The target was a MoaD/ThiS family protein from a Candidatus Bathyarchaeota archaeon.

Target sequence: MKVKLKLYGDLKAKANKSEIELSMPKGSKVRDLLFIISKNFNEEFKEALLNSSGKLKPTIIMLVNGRNIDFINKLETQLADGDIISLVPAVFGG

Starting minibinder: MSRVELFKAIAEEFGNEEVFDYLKAMLGDEDDLYELLSEMPEDDIFSLYVKIAAFFDKEEYEEILRS

Modelled complex:
Amino acid sequence: MKVKLKLYGDLKAKANKSEIELSMPKGSKVRDLLFIISKNFNEEFKEALLNSSGKLKPTIIMLVNGRNIDFINKLETQLADGDIISLVPAVFGG
Amino acid sequence: MSRVELFKAIAEEFGNEEVFDYLKAMLGDEDDLYELLSEMPEDDIFSLYVKIAAFFDKEEYEEILRS
């Protein structure tokens, strides 16, 4: 399945892209997405998004199709083909 | 009412209008701000305000304005 990351603010600047398309196994969850990011993206981008244990920084807001994952199922939020995942930093410069 | 107008109304109601300008500055692009807010449900706009307001640092914001 394919999902699209939409990047905002400092994340967009560090990636030098506003959007990234990812392929992942059918039935993947947000936790699996974070694992893919931790393995496949440059260090500067990872440090902007993830803490040292590979979990999403509390200062990052993640939306799945406009809904904050805190209101869905957090790391267990199920992803589907064509999902748009927006990553929004809540603070400047980390 | 647009989601942008809703965010502004929430910020004004809580007496914290600078939170909207802070979010705009944080995103760095007014079109991105409108795009982000437009895709969110109404309930998520309030929750977003609460989260941004909790991280809002007036001194940090004023420093950004000078850069």

All structures and outcomes here are computational predictions assessed at the binding interface, not measurements.

For binding to the target, Leu27Pro + Asp44Gln was predicted to be very harmful. In the starting binder, Leu27 in helix 2 lay against target Tyr8. Asp44 in helix 4 formed a salt bridge with target Arg67, touched Phe71 and hydrogen-bonded to the Asn68 backbone. The mutant could not be placed reliably. Proline can disrupt a helix and glutamine lacks the charge for a salt bridge, so either could have been responsible.

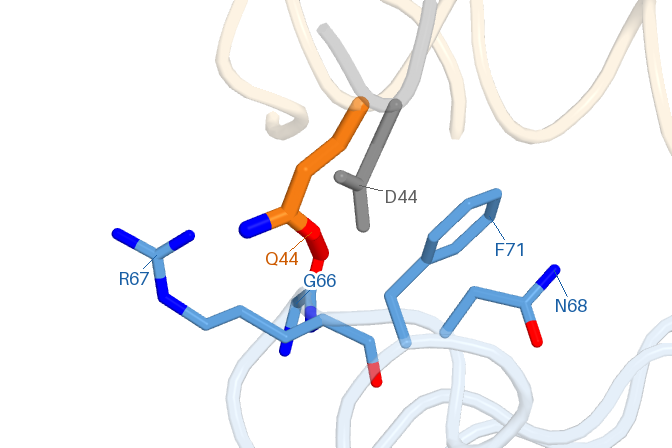
Asp44Gln near target Arg67, Asn68 and Phe71, with the old side chain gray, the new one orange and target residues blue. Throughout, dashed lines are the polar contacts of just the one model drawn; only those that persist from model to model count as bonds in the text.

The model's output for Ser47Lys + Ile52Thr was severely impaired binding. Both positions lay in helix 4, Ser47 against target Phe71 and Ile52 against target Ala90, and no convincing complex emerged. A long, charged lysine may have fitted poorly beside the ring, or threonine may have weakened a nonpolar contact.

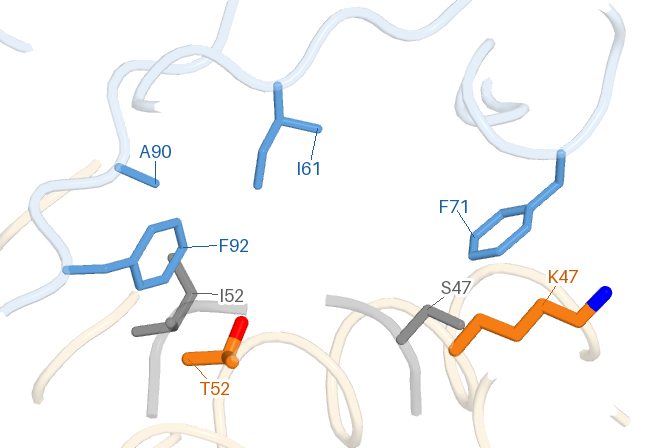
Ser47Lys + Ile52Thr with target Ile61, Phe71, Ala90 and Phe92.

Per the model, binding after Met26Val moved upward relative to the incumbent, the best design so far, and the mutation was kept. Met26 in helix 2 had covered the target's nonpolar stretch from Pro89 to Phe92. Valine held Pro89, Val91 and Phe92 but let go of Ala90, while binder Leu27 left target Tyr8. The contacts did not explain the gain, though a compact, less flexible side chain may have suited this surface.

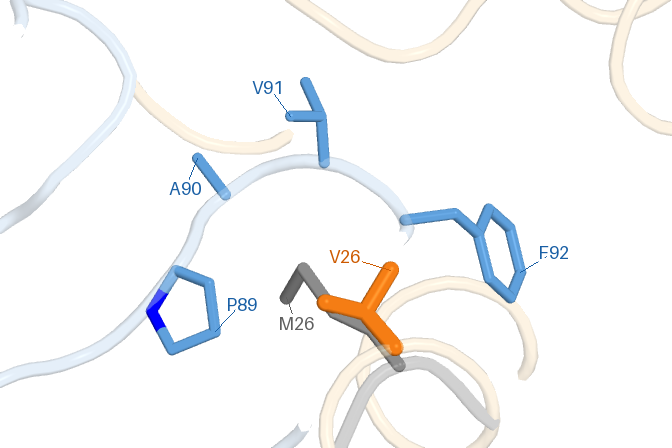
Met26Val with target Pro89, Ala90, Val91 and Phe92.

Met40Glu was expected to be highly detrimental to binding. Met40, in the binder loop between helices 3 and 4, had rested on target Leu63, and with glutamate the binding mode became uncertain. I suspect that a carboxylate was too costly to strip of water against that leucine.

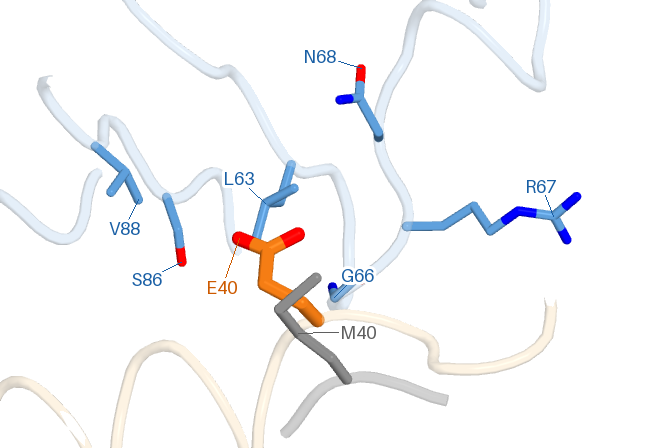
Met40Glu overlaid on the earlier design's pose, near target Leu63, Arg67 and Val88.

With Glu59Tyr in place, the modelled binder plausibly bound better, and it became the incumbent. Glu59 in helix 4 had no consistent partner on the target, whereas tyrosine reached target Phe92, presumably adding useful aromatic packing. Binder Val26 also picked up target Ala90, although binder Asp44 lost its hydrogen bond to the target's Asn68 backbone.

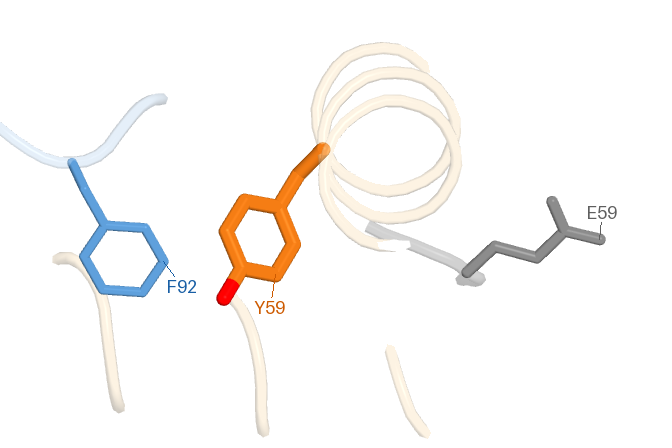
Glu59Tyr with target Phe92, the old binder overlaid on the new pose.

Tyr59Ile was computed to be unfavorable, so tyrosine stayed. Isoleucine touched target Val91 instead of Phe92. Taken with the glutamate, this suggested that hydrophobicity alone was not enough here, and that the ring's reach to Phe92 mattered.

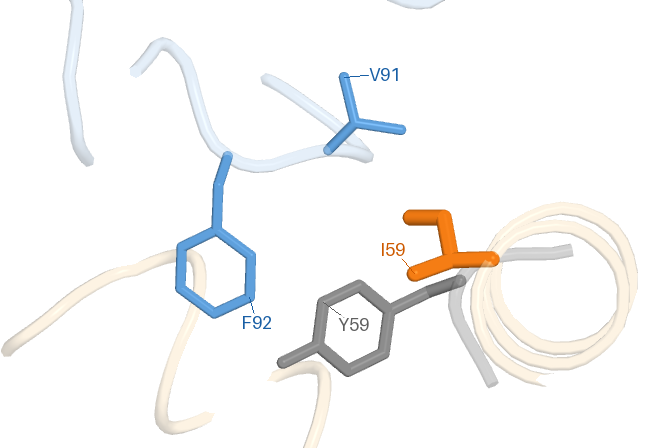
Tyr59Ile with target Val91 and Phe92.

For predicted binding, Glu35Lys was inconsequential, and it was not kept. Glu35 in helix 3 had formed a salt bridge with target Lys6, while the lysine found no lasting partner. That even a charge reversal was tolerated implied that this bridge contributed little, as is common when water competes for both charges.

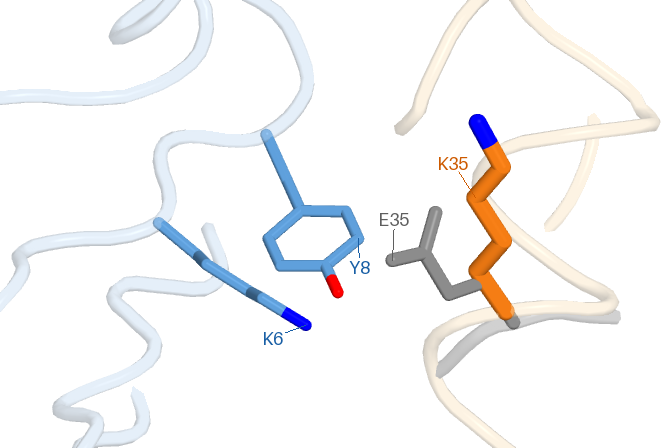
Glu35Lys with target Lys6 and Tyr8.

The model returned improved binding for Leu36Ile, which was carried forward. Both isomers sat in helix 3 against Tyr8 and Val88 on the target's strands. The differences appeared elsewhere: binder Leu27 met target Pro89, and binder Glu35 gained a hydrogen bond to target Tyr8. Moving the side chain's branch point may have let the binder settle more snugly.

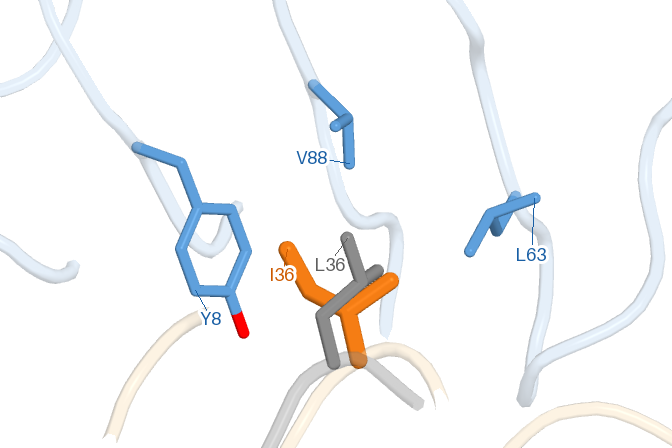
Leu36Ile with target Tyr8, Leu63 and Val88.

Modelled binding after Ala25Tyr + Phe55Glu moved sharply downward from the incumbent. Tyr25 in helix 2 touched target Phe92, as alanine had. Glu55 in helix 4 kept target Ala90 and Val91 but lost Thr59. Binder Tyr22 and Tyr59 both came off target Phe92, and binder Lys51 traded a salt bridge with target Asp70 for a hydrogen bond to the Pro58 backbone. The bulky tyrosine may have displaced the other rings, or the new charge may have spoiled a nonpolar patch; the mutant could not distinguish these.

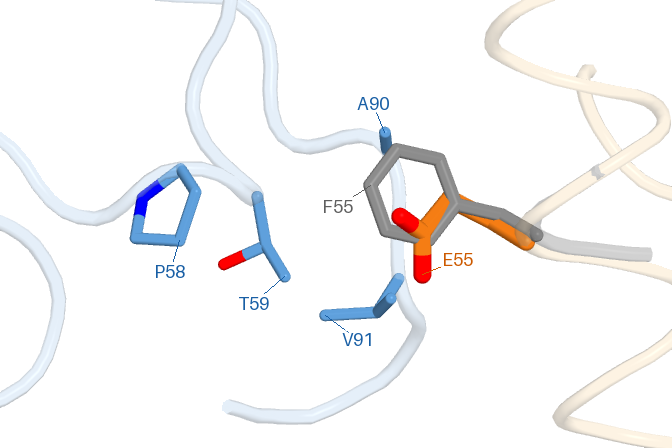
Phe55Glu with target Pro58, Thr59, Ala90 and Val91.

Glu35Ser was expected to be neutral for binding, and the incumbent stood. Serine gave up the salt bridge to target Lys6 and the hydrogen bond to target Tyr8, only grazing that ring, while binder Glu39 gained a hydrogen bond to target Ser86. As with lysine, the glutamate's interactions seemed dispensable.

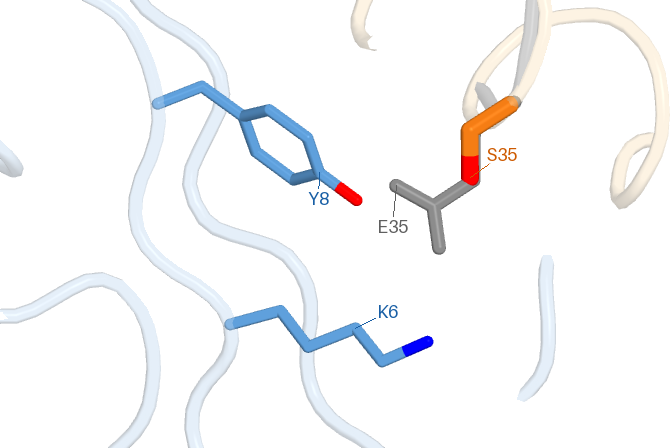
Glu35Ser with target Lys6 and Tyr8.

With Glu39Ser + Asp44Glu in place, predicted binding was plausibly better, and both mutations were retained. Position 39 in helix 3 lost its salt bridge to target Lys6, the serine merely brushing target Asn65 and Gly66. Glu44 kept the aspartate's bridge to target Arg67 and its contact with Phe71, but also lay along the arginine and restored the hydrogen bond to the Asn68 backbone. The extra methylene may have positioned the carboxylate better, though neither mutation was tested alone.

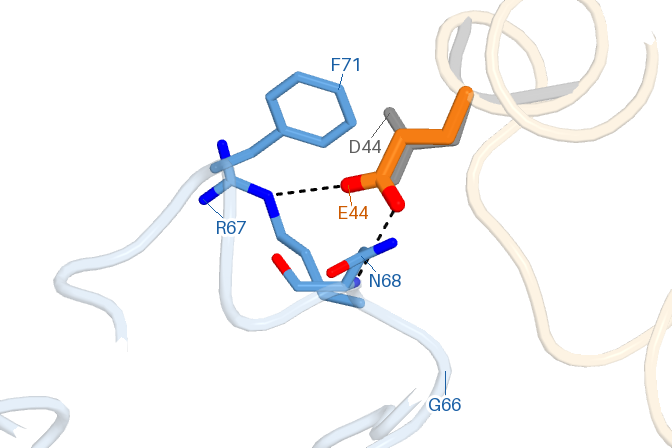
Asp44Glu with target Gly66, Arg67, Asn68 and Phe71.

Ser47Thr had no appreciable computed effect and was set aside. Threonine leaned on target Phe71 just as serine had, so there was apparently room for a methyl group but little to gain from it.

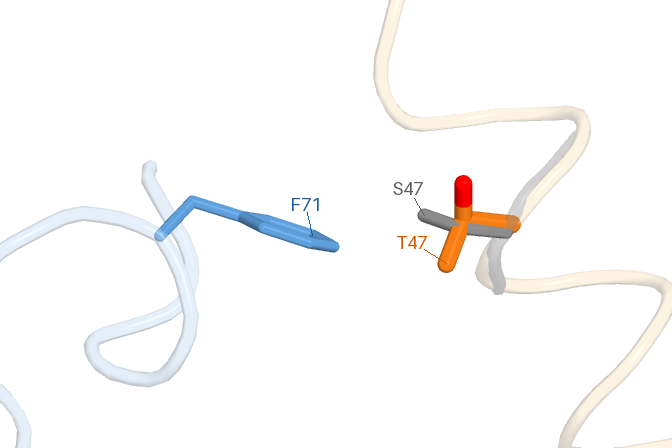
Ser47Thr with target Phe71.

For binding, Phe20Tyr + Ala25Gly was predicted to be very damaging. In helix 2, Phe20 had made no regular contact with the target and Ala25 had touched target Phe92. The mutant had no dependable placement. Glycine removes that methyl contact and tends to destabilize helices, but the added hydroxyl at position 20 could also have disturbed the binder's own fold.

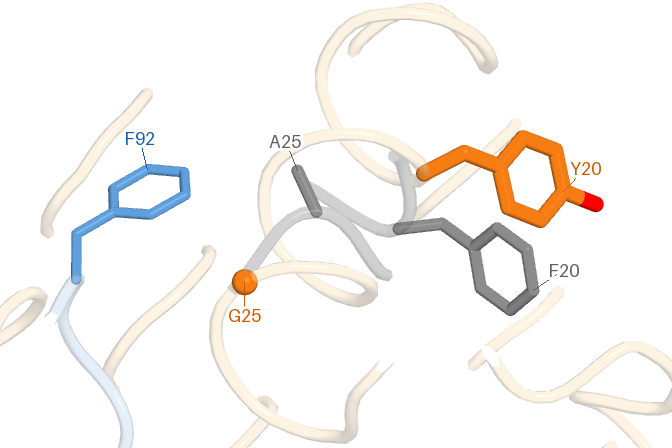
Phe20Tyr + Ala25Gly overlaid on the earlier design's pose, with target Phe92.

The model's output for Ala25Asn was essentially unaltered binding, and alanine stayed. Asparagine preserved the contact with target Phe92, so a modest polar side chain seemed acceptable here. That left open whether tyrosine and glycine had been at fault in their double mutants.

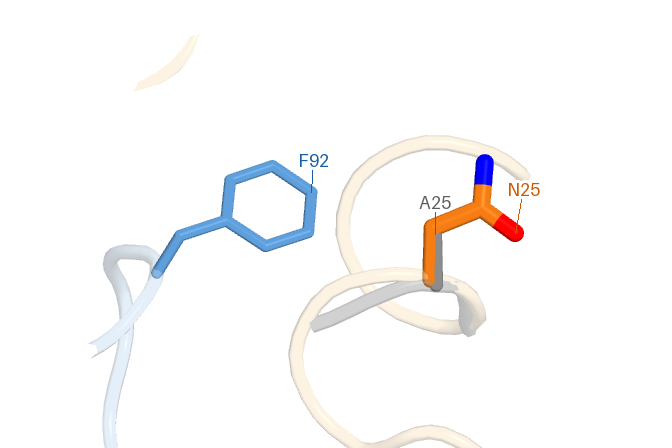
Ala25Asn with target Phe92.

Per the model, binding after Glu44Leu + Lys51Glu fell far below the incumbent's, with no trustworthy arrangement on the target. Leucine could make neither Glu44's salt bridge to target Arg67 nor its hydrogen bond to Asn68. Lys51 in helix 4 had lain across target Ile61 and paired with Asp70, which a glutamate would tend to repel. Both mutants lacking an acid at position 44 had fared badly, but each carried another suspect mutation.

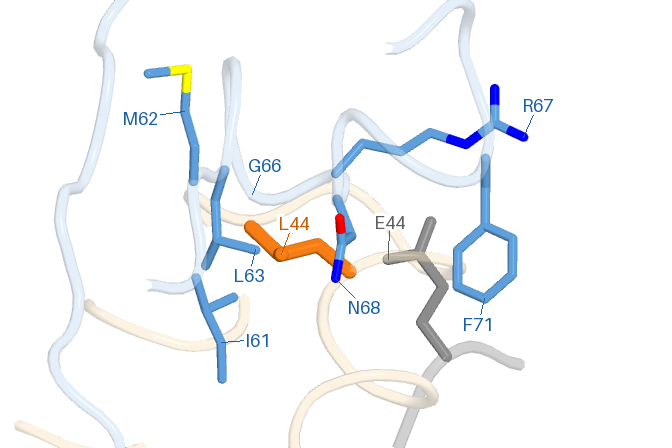
Glu44Leu overlaid on the earlier design's pose, near target Leu63, Arg67, Asn68 and Phe71.

Leu27Val was predicted to be neutral relative to the incumbent and was not adopted. Leucine had touched target Pro89; valine instead met target Tyr8, and its backbone hydrogen-bonded to that of target Gly9. The exchange looked about even, suggesting that either aliphatic residue would serve.

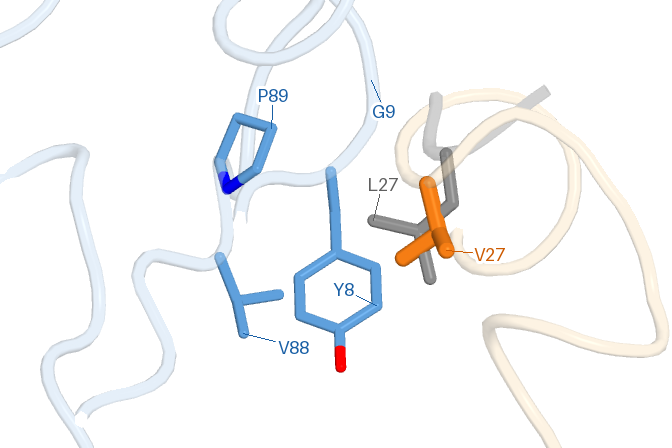
Leu27Val with target Tyr8, Gly9, Val88 and Pro89.

With Asp32Leu in place, modelled binding was plausibly much worse. Asp32 in helix 3 had sat against target Tyr8 and formed a salt bridge with target Lys12, and the mutant could not be seated with any certainty. Unlike the bridges to Lys6, this one may have been important, or the aspartate may have helped stabilize its own helix.

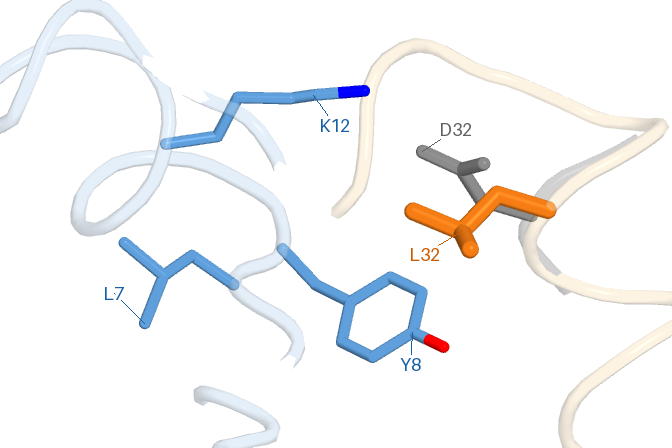
Asp32Leu overlaid on the earlier design's pose, with target Leu7, Tyr8 and Lys12.

The best design carried Met26Val + Leu36Ile + Glu39Ser + Asp44Glu + Glu59Tyr. Its interface was modelled with confidence, and it was predicted to bind far better than the start.

Final sequence: MSRVELFKAIAEEFGNEEVFDYLKAVLGDEDDLYEILSSMPEDEIFSLYVKIAAFFDKYEYEEILRS

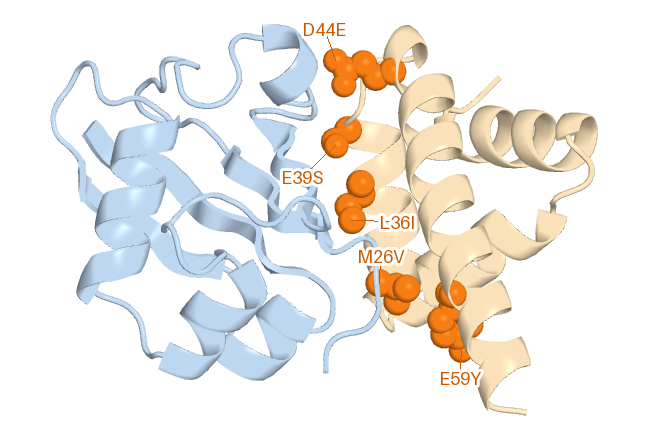
The final complex, with the target pale blue, the binder pale orange and side chains that differ from the start as orange spheres.

Overall, the predictions favored close nonpolar coverage of the target's Pro89 to Phe92 stretch, with a compact valine at binder position 26 and an aromatic ring at 59 reaching Phe92. Binder Tyr22, Ala25, Leu27, Ile52 and Phe55 completed that surface. On the target's strands, they favored isoleucine at binder 36 against Tyr8 and Val88, and methionine over a charge at binder 40 against Leu63.

Among the charges, the predictions favored keeping binder Asp32 opposite target Lys12. On the weaker evidence of double mutants, they also supported glutamate at binder 44 opposite target Arg67 and lysine at 51 opposite target Asp70. Salt bridges to target Lys6 appeared optional, and conservative or small substitutions were tolerated at binder 25, 27 and 47. The clearest things to avoid were an acid at 40, leucine at 32 and giving up the ring at 59. Proline or glycine in helix 2, a bulky ring at 25, and new charged or polar groups at 47, 52 or 55 remained suspect, though each was seen only alongside another mutation.